# Reading a minibinder's interface with HPr

The starting design is a 94-residue helical minibinder that rests its second and fifth helices against the target, an HPr family phosphocarrier protein from Eubacteriales. All structures and outcomes here are computed predictions, untested by experiment.

Target: MITRKMVVNIKEDSEGKLPVAMFVQVASRFDSKIYLELEDKKINAKSIMGMMSLPFYANEELLVSCEGADEAEAIETIEEFLQS

Starting design: SEKEVKKLVKELKKAKTVNDKARIFVKRLLEAAGSLELVKEYAKGLREVATKKSRKAANKVADKAIEAAKNGEIENEGFWWKILGKLQFVLANQ

Predicted complex (target, then binder):
């Protein structure tokens, strides 16, 4: 299991896409269990319902946990997405 | 009631980003999951913020939300994935 603190730095694009929905799609490609912790809430990164209800703002600090065979690739890909 | 519809419409118009608008709508709809009448009102609110460009998408989201409420599916992942693209389109084009 890898746990890493990350800062969300996502800009809304010109077409108003939902970055959190794209994030869930990215996270769902990994076999690892992936959780985000924000304000003492622990949310499954693969749940669109859970993630869409989270106050997912730019410059928010998140604690990200990845556990599984692909956890190293998962944590790096998630960090790259959140800093995009 | 129409007070709840007007409240939702104000919140959606005031929010700065599509992500914030989506979070507001998702939170309201999940809170209303046990009440078909509240779901109908929030569906109406989404139609009210729609423009001519996004009206078809708003109607589709509204119909799916009402169907999901009738079937007890508001809290199902599949429902949210079905409406996601159209919801985003409405909220980006209000």
């Amino acid at each position: 299991m890898i746990t890493r603190k990350m800062v969300v730095n996502i800009k809304e694009d010109s077409e108003g896409k939902l970055p959190v929905a794209m994030f869930v799609q990215v996270a769902s490609r990994f076999d690892s269990k992936i959780y985000l912790e924000l304000e003492d809430k622990k949310i499954n990164a693969k749940s669109i319902m859970g993630m869409m209800s989270l106050p997912f703002y730019a410059n928010e600090e998140l604690l990200v946990s990845c556990e599984g065979a692909d956890e190293a690739e998962a944590i790096e890909t998630i960090e790259e997405f959140l800093q995009s | 009631s129409e007070k709840e519809v007007k409240k939702l419409v104000k919140e959606l118009k005031k929010a700065k980003t599509v992500n914030d608008k989506a979070r507001i709508f998702v939170k309201r709809l999940l809170e209303a999951a046990g009440s078909l009448e509240l779901v109908k009102e929030y569906a109406k609110g989404l139609r009210e913020v729609a423009t001519k460009k996004s009206r078809k998408a708003a109607n589709k989201v509204a119909d799916k939300a009402i169907e999901a409420a009738k079937n007890g599916e508001i809290e199902n992942e599949g429902f949210w994935w079905k409406i996601l693209g159209k919801l985003q389109f409405v909220l980006a084009n209000q």

The binder's helix 2 runs from the target's loop around G16 to the stretch from M49 to Y57. Helix 5 lies across the target's helical residues A21, V24, I48, M49 and M52. Every substitution is in the binder, and each variant is built from and compared with the best design so far, the incumbent.

## 1. V26→K/L30→I

Q: In helix 2, V26 touches the target's M52 and L30 its M49. Would V26→K/L30→I hurt the binder's grip?

A: Yes, it is predicted to weaken binding greatly, and no reliable pose emerges. A charged lysine probably suits the greasy methionine surface poorly, though the isoleucine may share the blame.

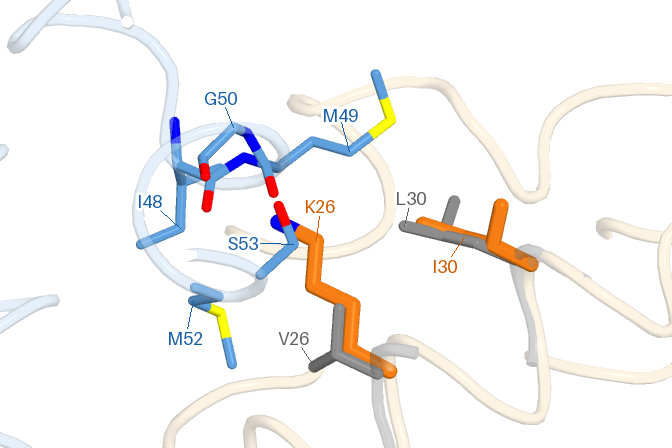
V26→K/L30→I overlaid on the earlier pose near target M49 and M52, with old side chains gray, new ones orange and target residues blue. Here and below, any dashes link polar atoms that lie close in one sampled model; the description keeps to bonds found in a majority of the models.

## 2. N19→F/R23→F/L84→W

Q: N19 hydrogen-bonds to the backbone of target F56. R23 lies against the target's S53 to P55 and bonds to its Y57, while L84 touches its A21 and M52. Does N19→F/R23→F/L84→W reduce affinity?

A: Yes, predicted affinity falls sharply, with no dependable placement. The aromatic rings may crowd the interface while removing polar bonds, but their effects cannot be separated.

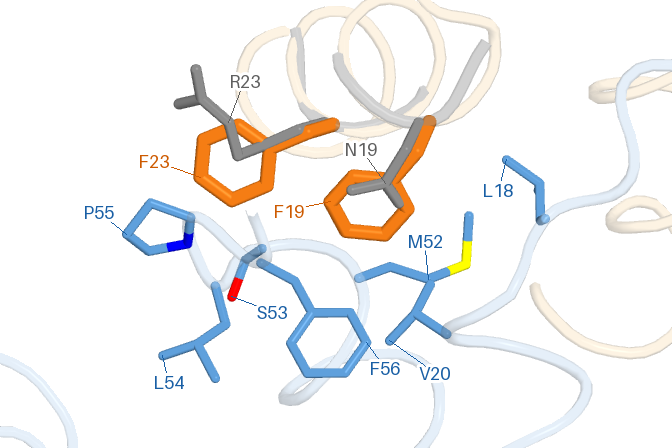
N19→F and R23→F overlaid on the earlier pose, near target L18 and S53 to F56.

## 3. E77→V

Q: E77, in helix 5, hydrogen-bonds to target S47 and to the backbone of I48 and M49. After E77→V, does the binder attach better?

A: No, it is expected to attach far less well, and its position becomes uncertain. Target I48 and M49 begin a helix, where exposed backbone NH groups welcome a carboxylate. Valine presumably leaves them without a partner.

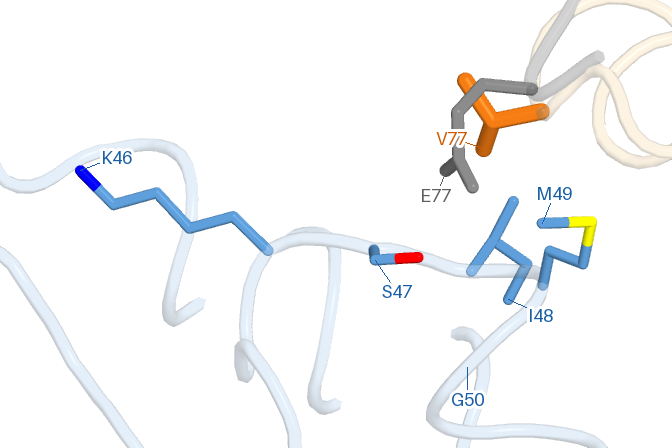
E77→V overlaid on the earlier pose beside target S47, I48 and M49.

## 4. R23→L/L84→M/Q88→E

Q: R23 meets the target's S53 to P55 and Y57, and L84 its A21 and M52. Q88 lies along its G16 to L18, bonding to the G16 backbone. Would R23→L/L84→M/Q88→E help or hurt?

A: Hurt, and badly, in the prediction. No trustworthy pose remains to explain why. Glutamate cannot donate a hydrogen bond as glutamine can, which is one possible cost.

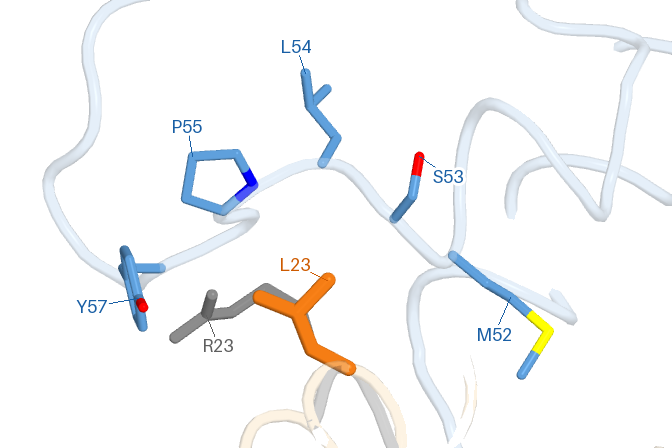
R23→L overlaid on the earlier pose near target S53, P55 and Y57.

## 5. K70→E/L84→F

Q: K70, in helix 4, has no lasting target contact, while L84, in helix 5, touches target A21 and M52. Would K70→E/L84→F weaken the grip?

A: No, it is predicted to improve it, and this variant becomes the incumbent. F84 keeps both contacts and reaches target I48 too, while E70 stays clear. Binder N19 gains a bond to the target's L54 backbone, although V18 and Q88 lose their backbone bonds. The ring plausibly fills a hydrophobic hollow better, but the charge reversal may also contribute.

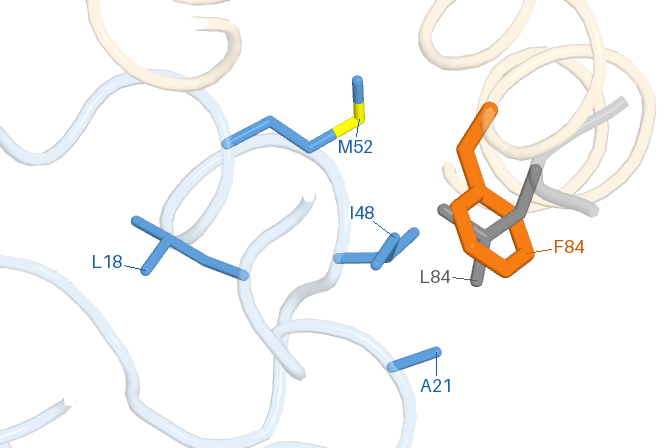
L84→F among target L18, A21, I48 and M52.

## 6. W80→K/W81→F

Q: In helix 5, W80 covers target M49, and W81 rests on target A21, V24 and I48. Does W80→K/W81→F lower affinity?

A: Yes, computed affinity drops steeply, and the binder finds no convincing seat. Both substitutions shrink the nonpolar surface and one adds a charge, probably a poor match for this hydrophobic patch.

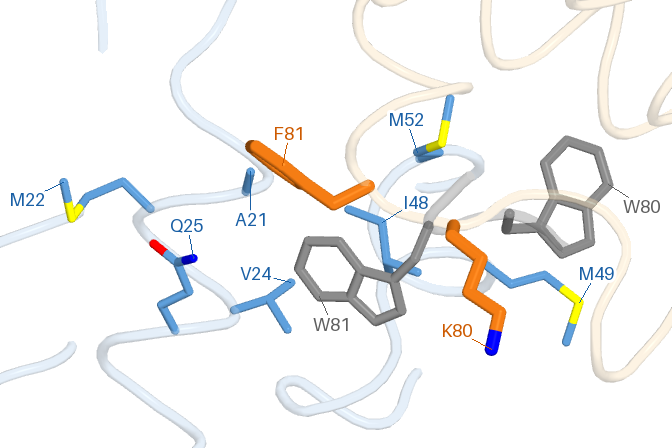
W80→K/W81→F overlaid on the earlier pose near target A21, V24, I48 and M49.

## 7. V18→D/N19→S

Q: V18 touches target G16. N19 touches target L18 and F56 and bonds to the L54 backbone. Does the binder attach better after V18→D/N19→S?

A: No, predicted attachment is much poorer, without a credible pose. Aspartate may be repelled by the target's nearby E12 and E15, and serine may be too short to reach the backbone.

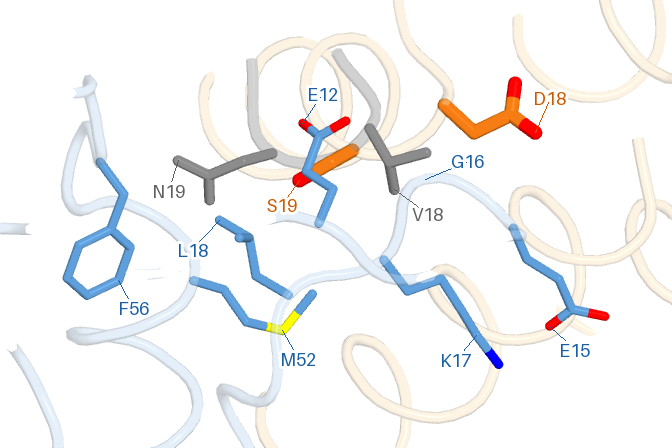
V18→D/N19→S overlaid on the earlier pose near target E12, E15, G16, L18 and F56.

## 8. N19→Q

Q: N19, in helix 2, sits by target L18 and F56 with its bond to the L54 backbone. Would N19→Q help or hurt?

A: Help, by the prediction, so Q19 carries forward. It stays against target L18 and bonds to the backbone of M51, M52 and L54. The extra methylene apparently brings the amide within reach of carbonyls at the end of the target's helix.

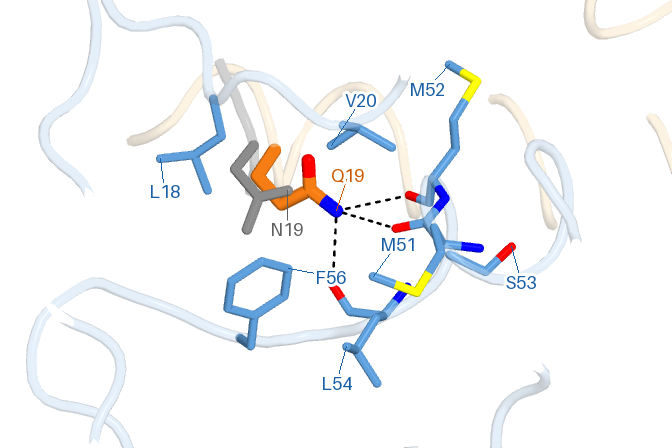
N19→Q beside target L18, M51, M52 and L54.

## 9. E77→D

Q: E77 now bonds to target S47 and the I48 backbone. Would E77→D hurt the grip?

A: Yes, modelled binding weakens. D77 keeps those bonds and adds one to the target's M49 backbone, but binder V18 loses touch with target G16. Perhaps the shorter side chain shifts the whole binder to reach its partners. More local bonds need not make a better interface.

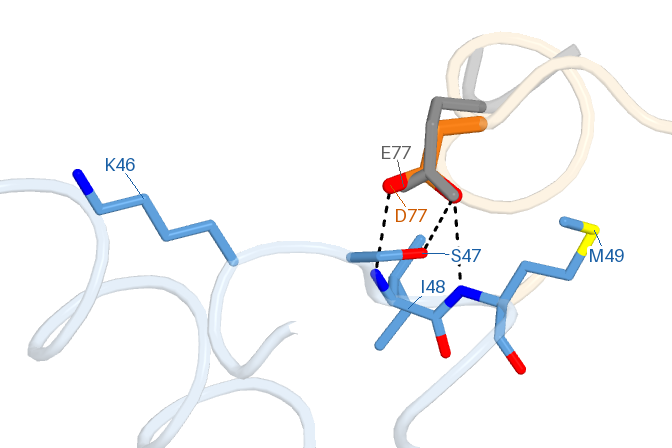
E77→D beside target S47, I48 and M49.

## 10. W81→T/Q88→I

Q: W81 spans target A21, V24 and I48, and Q88 leans on target K17. Does W81→T/Q88→I reduce affinity?

A: Yes, predicted affinity is greatly reduced, and the pose is unreliable. Threonine probably leaves the tryptophan's patch uncovered. Both new residues are also β-branched, which may unsettle helix 5.

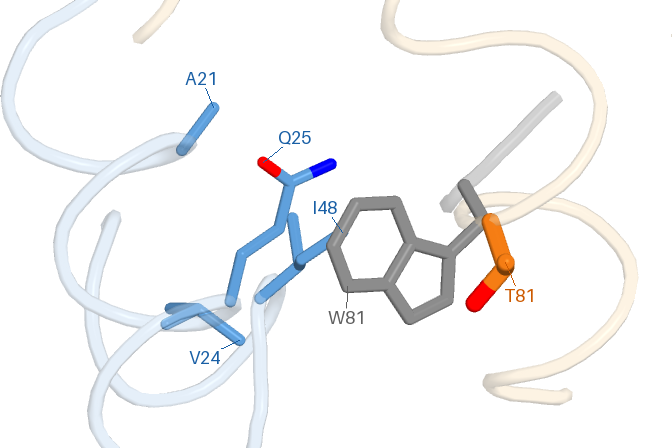
W81→T near target A21, V24, Q25 and I48.

## 11. A22→L/K60→E/N76→D

Q: A22, in helix 2, just grazes target M52. Neither K60 in helix 4 nor N76 in a loop has a steady target contact. After A22→L/K60→E/N76→D, does the binder attach better?

A: Yes, it is predicted to, and all three substitutions join the incumbent. L22 still only grazes M52, and the acidic residues make no lasting contact. Elsewhere, W80 gains target M52, F84 gains target V20, and Q88 bonds to the target's L18 backbone. Helix 5 seems to settle more closely, though the contacts do not reveal which substitution causes this.

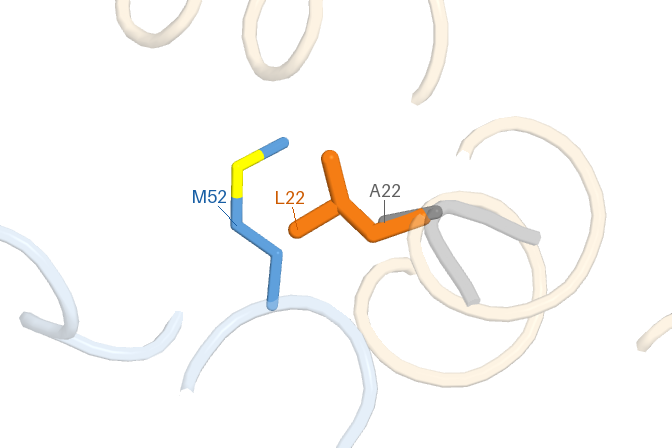
A22→L next to target M52.

## 12. V18→Q/E77→L/F89→N

Q: V18 touches target G16, E77 bonds to target S47 and I48, and F89 brushes target E15. Would V18→Q/E77→L/F89→N help or hurt?

A: Hurt, severely, with no firm pose predicted. Leucine cannot accept hydrogen bonds, which could be enough given the valine result at 77, but the other substitutions may add to the loss.

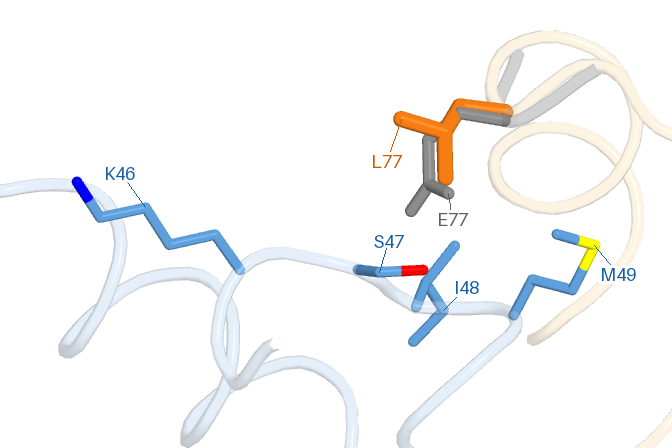
E77→L overlaid on the earlier pose beside target K46 to M49.

## 13. D20→F/L22→V/R23→A

Q: D20 bonds to target Y57, L22 grazes target M52, and R23 lies on target S53 and P55. Would D20→F/L22→V/R23→A weaken the grip?

A: No, predicted binding holds about steady, and the incumbent stays. F20 rests on target P55 and Y57, V22 meets M52, and A23 still touches S53 and P55. Binder V26 gains target S53, while F84 loses target V20. New packing may offset the lost hydrogen bond, and the arginine appears dispensable in this combination.

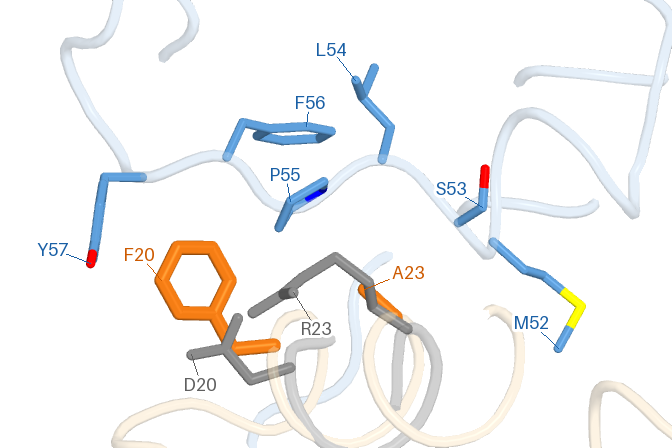
D20→F and R23→A near target S53, P55 and Y57.

## 14. E77→M

Q: E77 nestles against target S47 and I48, hydrogen-bonding to both. Does E77→M reduce affinity?

A: Yes, computed affinity falls a long way, and no dependable pose is found. Methionine is flexible and roughly as long as glutamate, so the missing carboxylate is the likely cause.

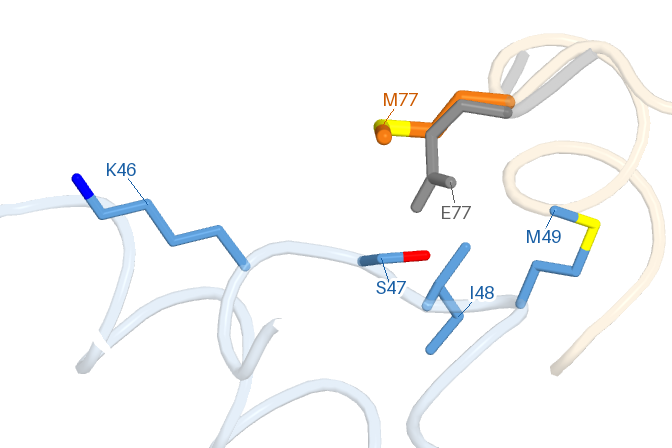
E77→M overlaid on the earlier pose beside target S47, I48 and M49.

## 15. V18→I/L87→T

Q: V18 sits on target G16, and L87, in helix 5, lightly touches target M52. Does the binder attach better after V18→I/L87→T?

A: No, it is expected to attach much less well. I18 still meets G16, but T87 has no steady contact, and binder A92 loses target K17. These small changes do not explain so large a drop. L87 may help support the binder's own fold.

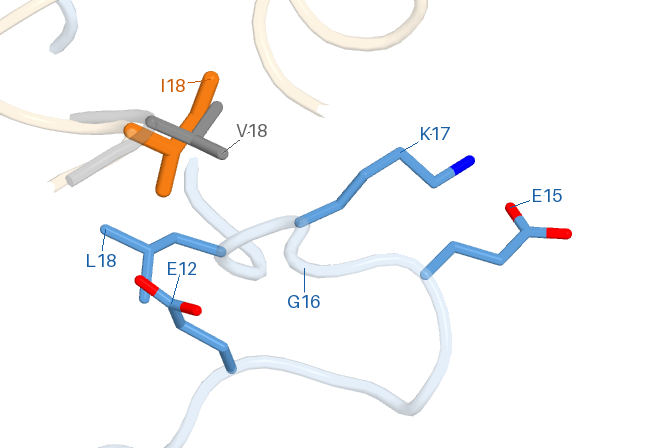
V18→I beside target E15, G16, K17 and L18.

## 16. L30→V

Q: L30, in helix 2, rests against target M49. Would L30→V help or hurt?

A: Neither, really: predicted binding is about the same, and L30 stays. Valine scarcely reaches M49, so this contact seems to matter little. That also casts more suspicion on the lysine in V26→K/L30→I.

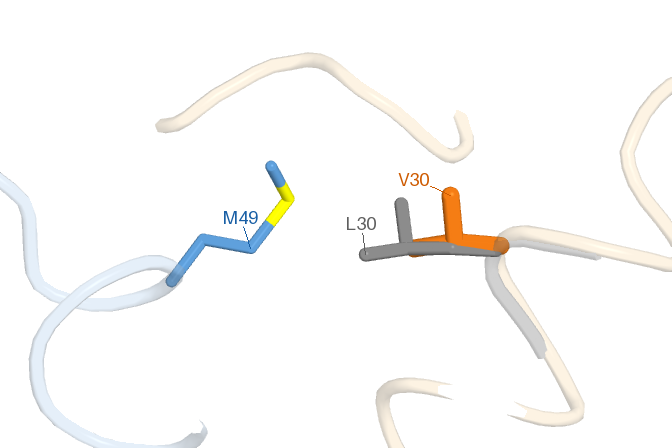
L30→V next to target M49.

## 17. F84→Y

Q: F84 fits among target V20, A21, I48 and M52. Would F84→Y hurt the grip?

A: Yes, it is predicted to weaken binding. Y84 keeps target A21 and M52 but loses V20 and I48. Binder Q19 gains target Y57 but drops its M51 bond, and A92 loses target K17. The hydroxyl probably fits poorly in this nonpolar hollow and displaces the ring.

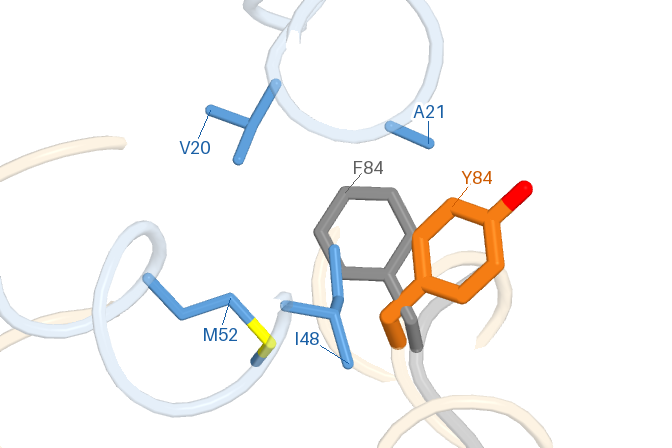
F84→Y among target V20, A21, I48 and M52.

## 18. V18→S/E75→S

Q: V18 touches target G16, while E75, in a loop, brushes target M49. Does V18→S/E75→S reduce affinity?

A: Yes, predicted affinity falls sharply. S18 bonds to the G16 backbone and S75 still brushes M49, but Q19 loses its bond to target M51. The new bond may be poor compensation for valine's packing, although the loss of E75 could matter too.

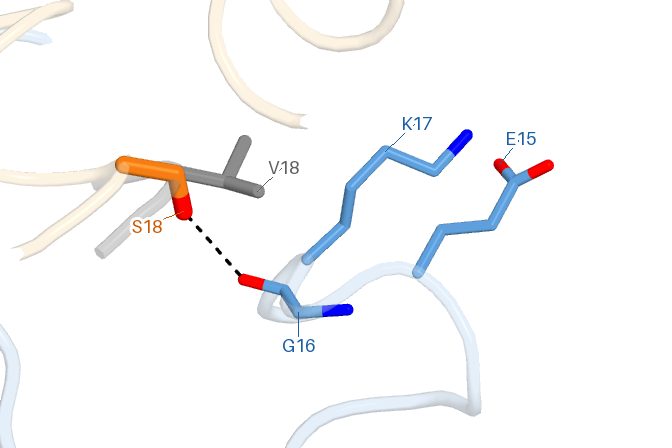
V18→S beside target E15, G16 and K17.

## The resulting design

The best design overall is variant 11, which carries N19→Q/A22→L/K60→E/K70→E/N76→D/L84→F. It is predicted to bind far better than the start, with a confidently modelled interface that also includes a salt bridge from binder K53 to target E15.

Final design: SEKEVKKLVKELKKAKTVQDKLRIFVKRLLEAAGSLELVKEYAKGLREVATKKSRKAANEVADKAIEAAENGEIEDEGFWWKIFGKLQFVLANQ

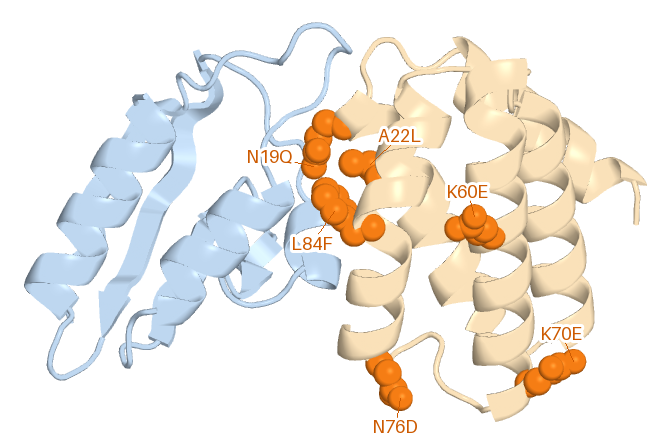
The whole final complex, with the target pale blue, the binder pale orange and side chains that differ from the start as orange spheres.

## What this target wants

The predictions favor a hydrophobic center held by precisely placed polar groups. Phenylalanine at binder position 84 suits the hollow formed by target V20, A21, I48 and M52 better than tyrosine does. W80 and W81 cover the neighboring nonpolar surface, and V26 meets target M52. These three seem best kept, though none is tested alone.

Among the polar anchors, the predictions favor glutamate at binder position 77, facing target S47 and the start of the I48 helix. Aspartate does worse there, and nonpolar residues far worse. At position 19, glutamine's reach to the target's M51, M52 and L54 backbone is preferred over asparagine's. V18 and Q88 flank the target's G16 to L18 loop, and every variant replacing either fares much worse, always alongside other changes.

Binder positions 20, 22, 23 and 30 appear more forgiving. The predictions argue mainly against removing the carboxylate at 77, shrinking the tryptophans, and putting charge or a hydroxyl into the hydrophobic center.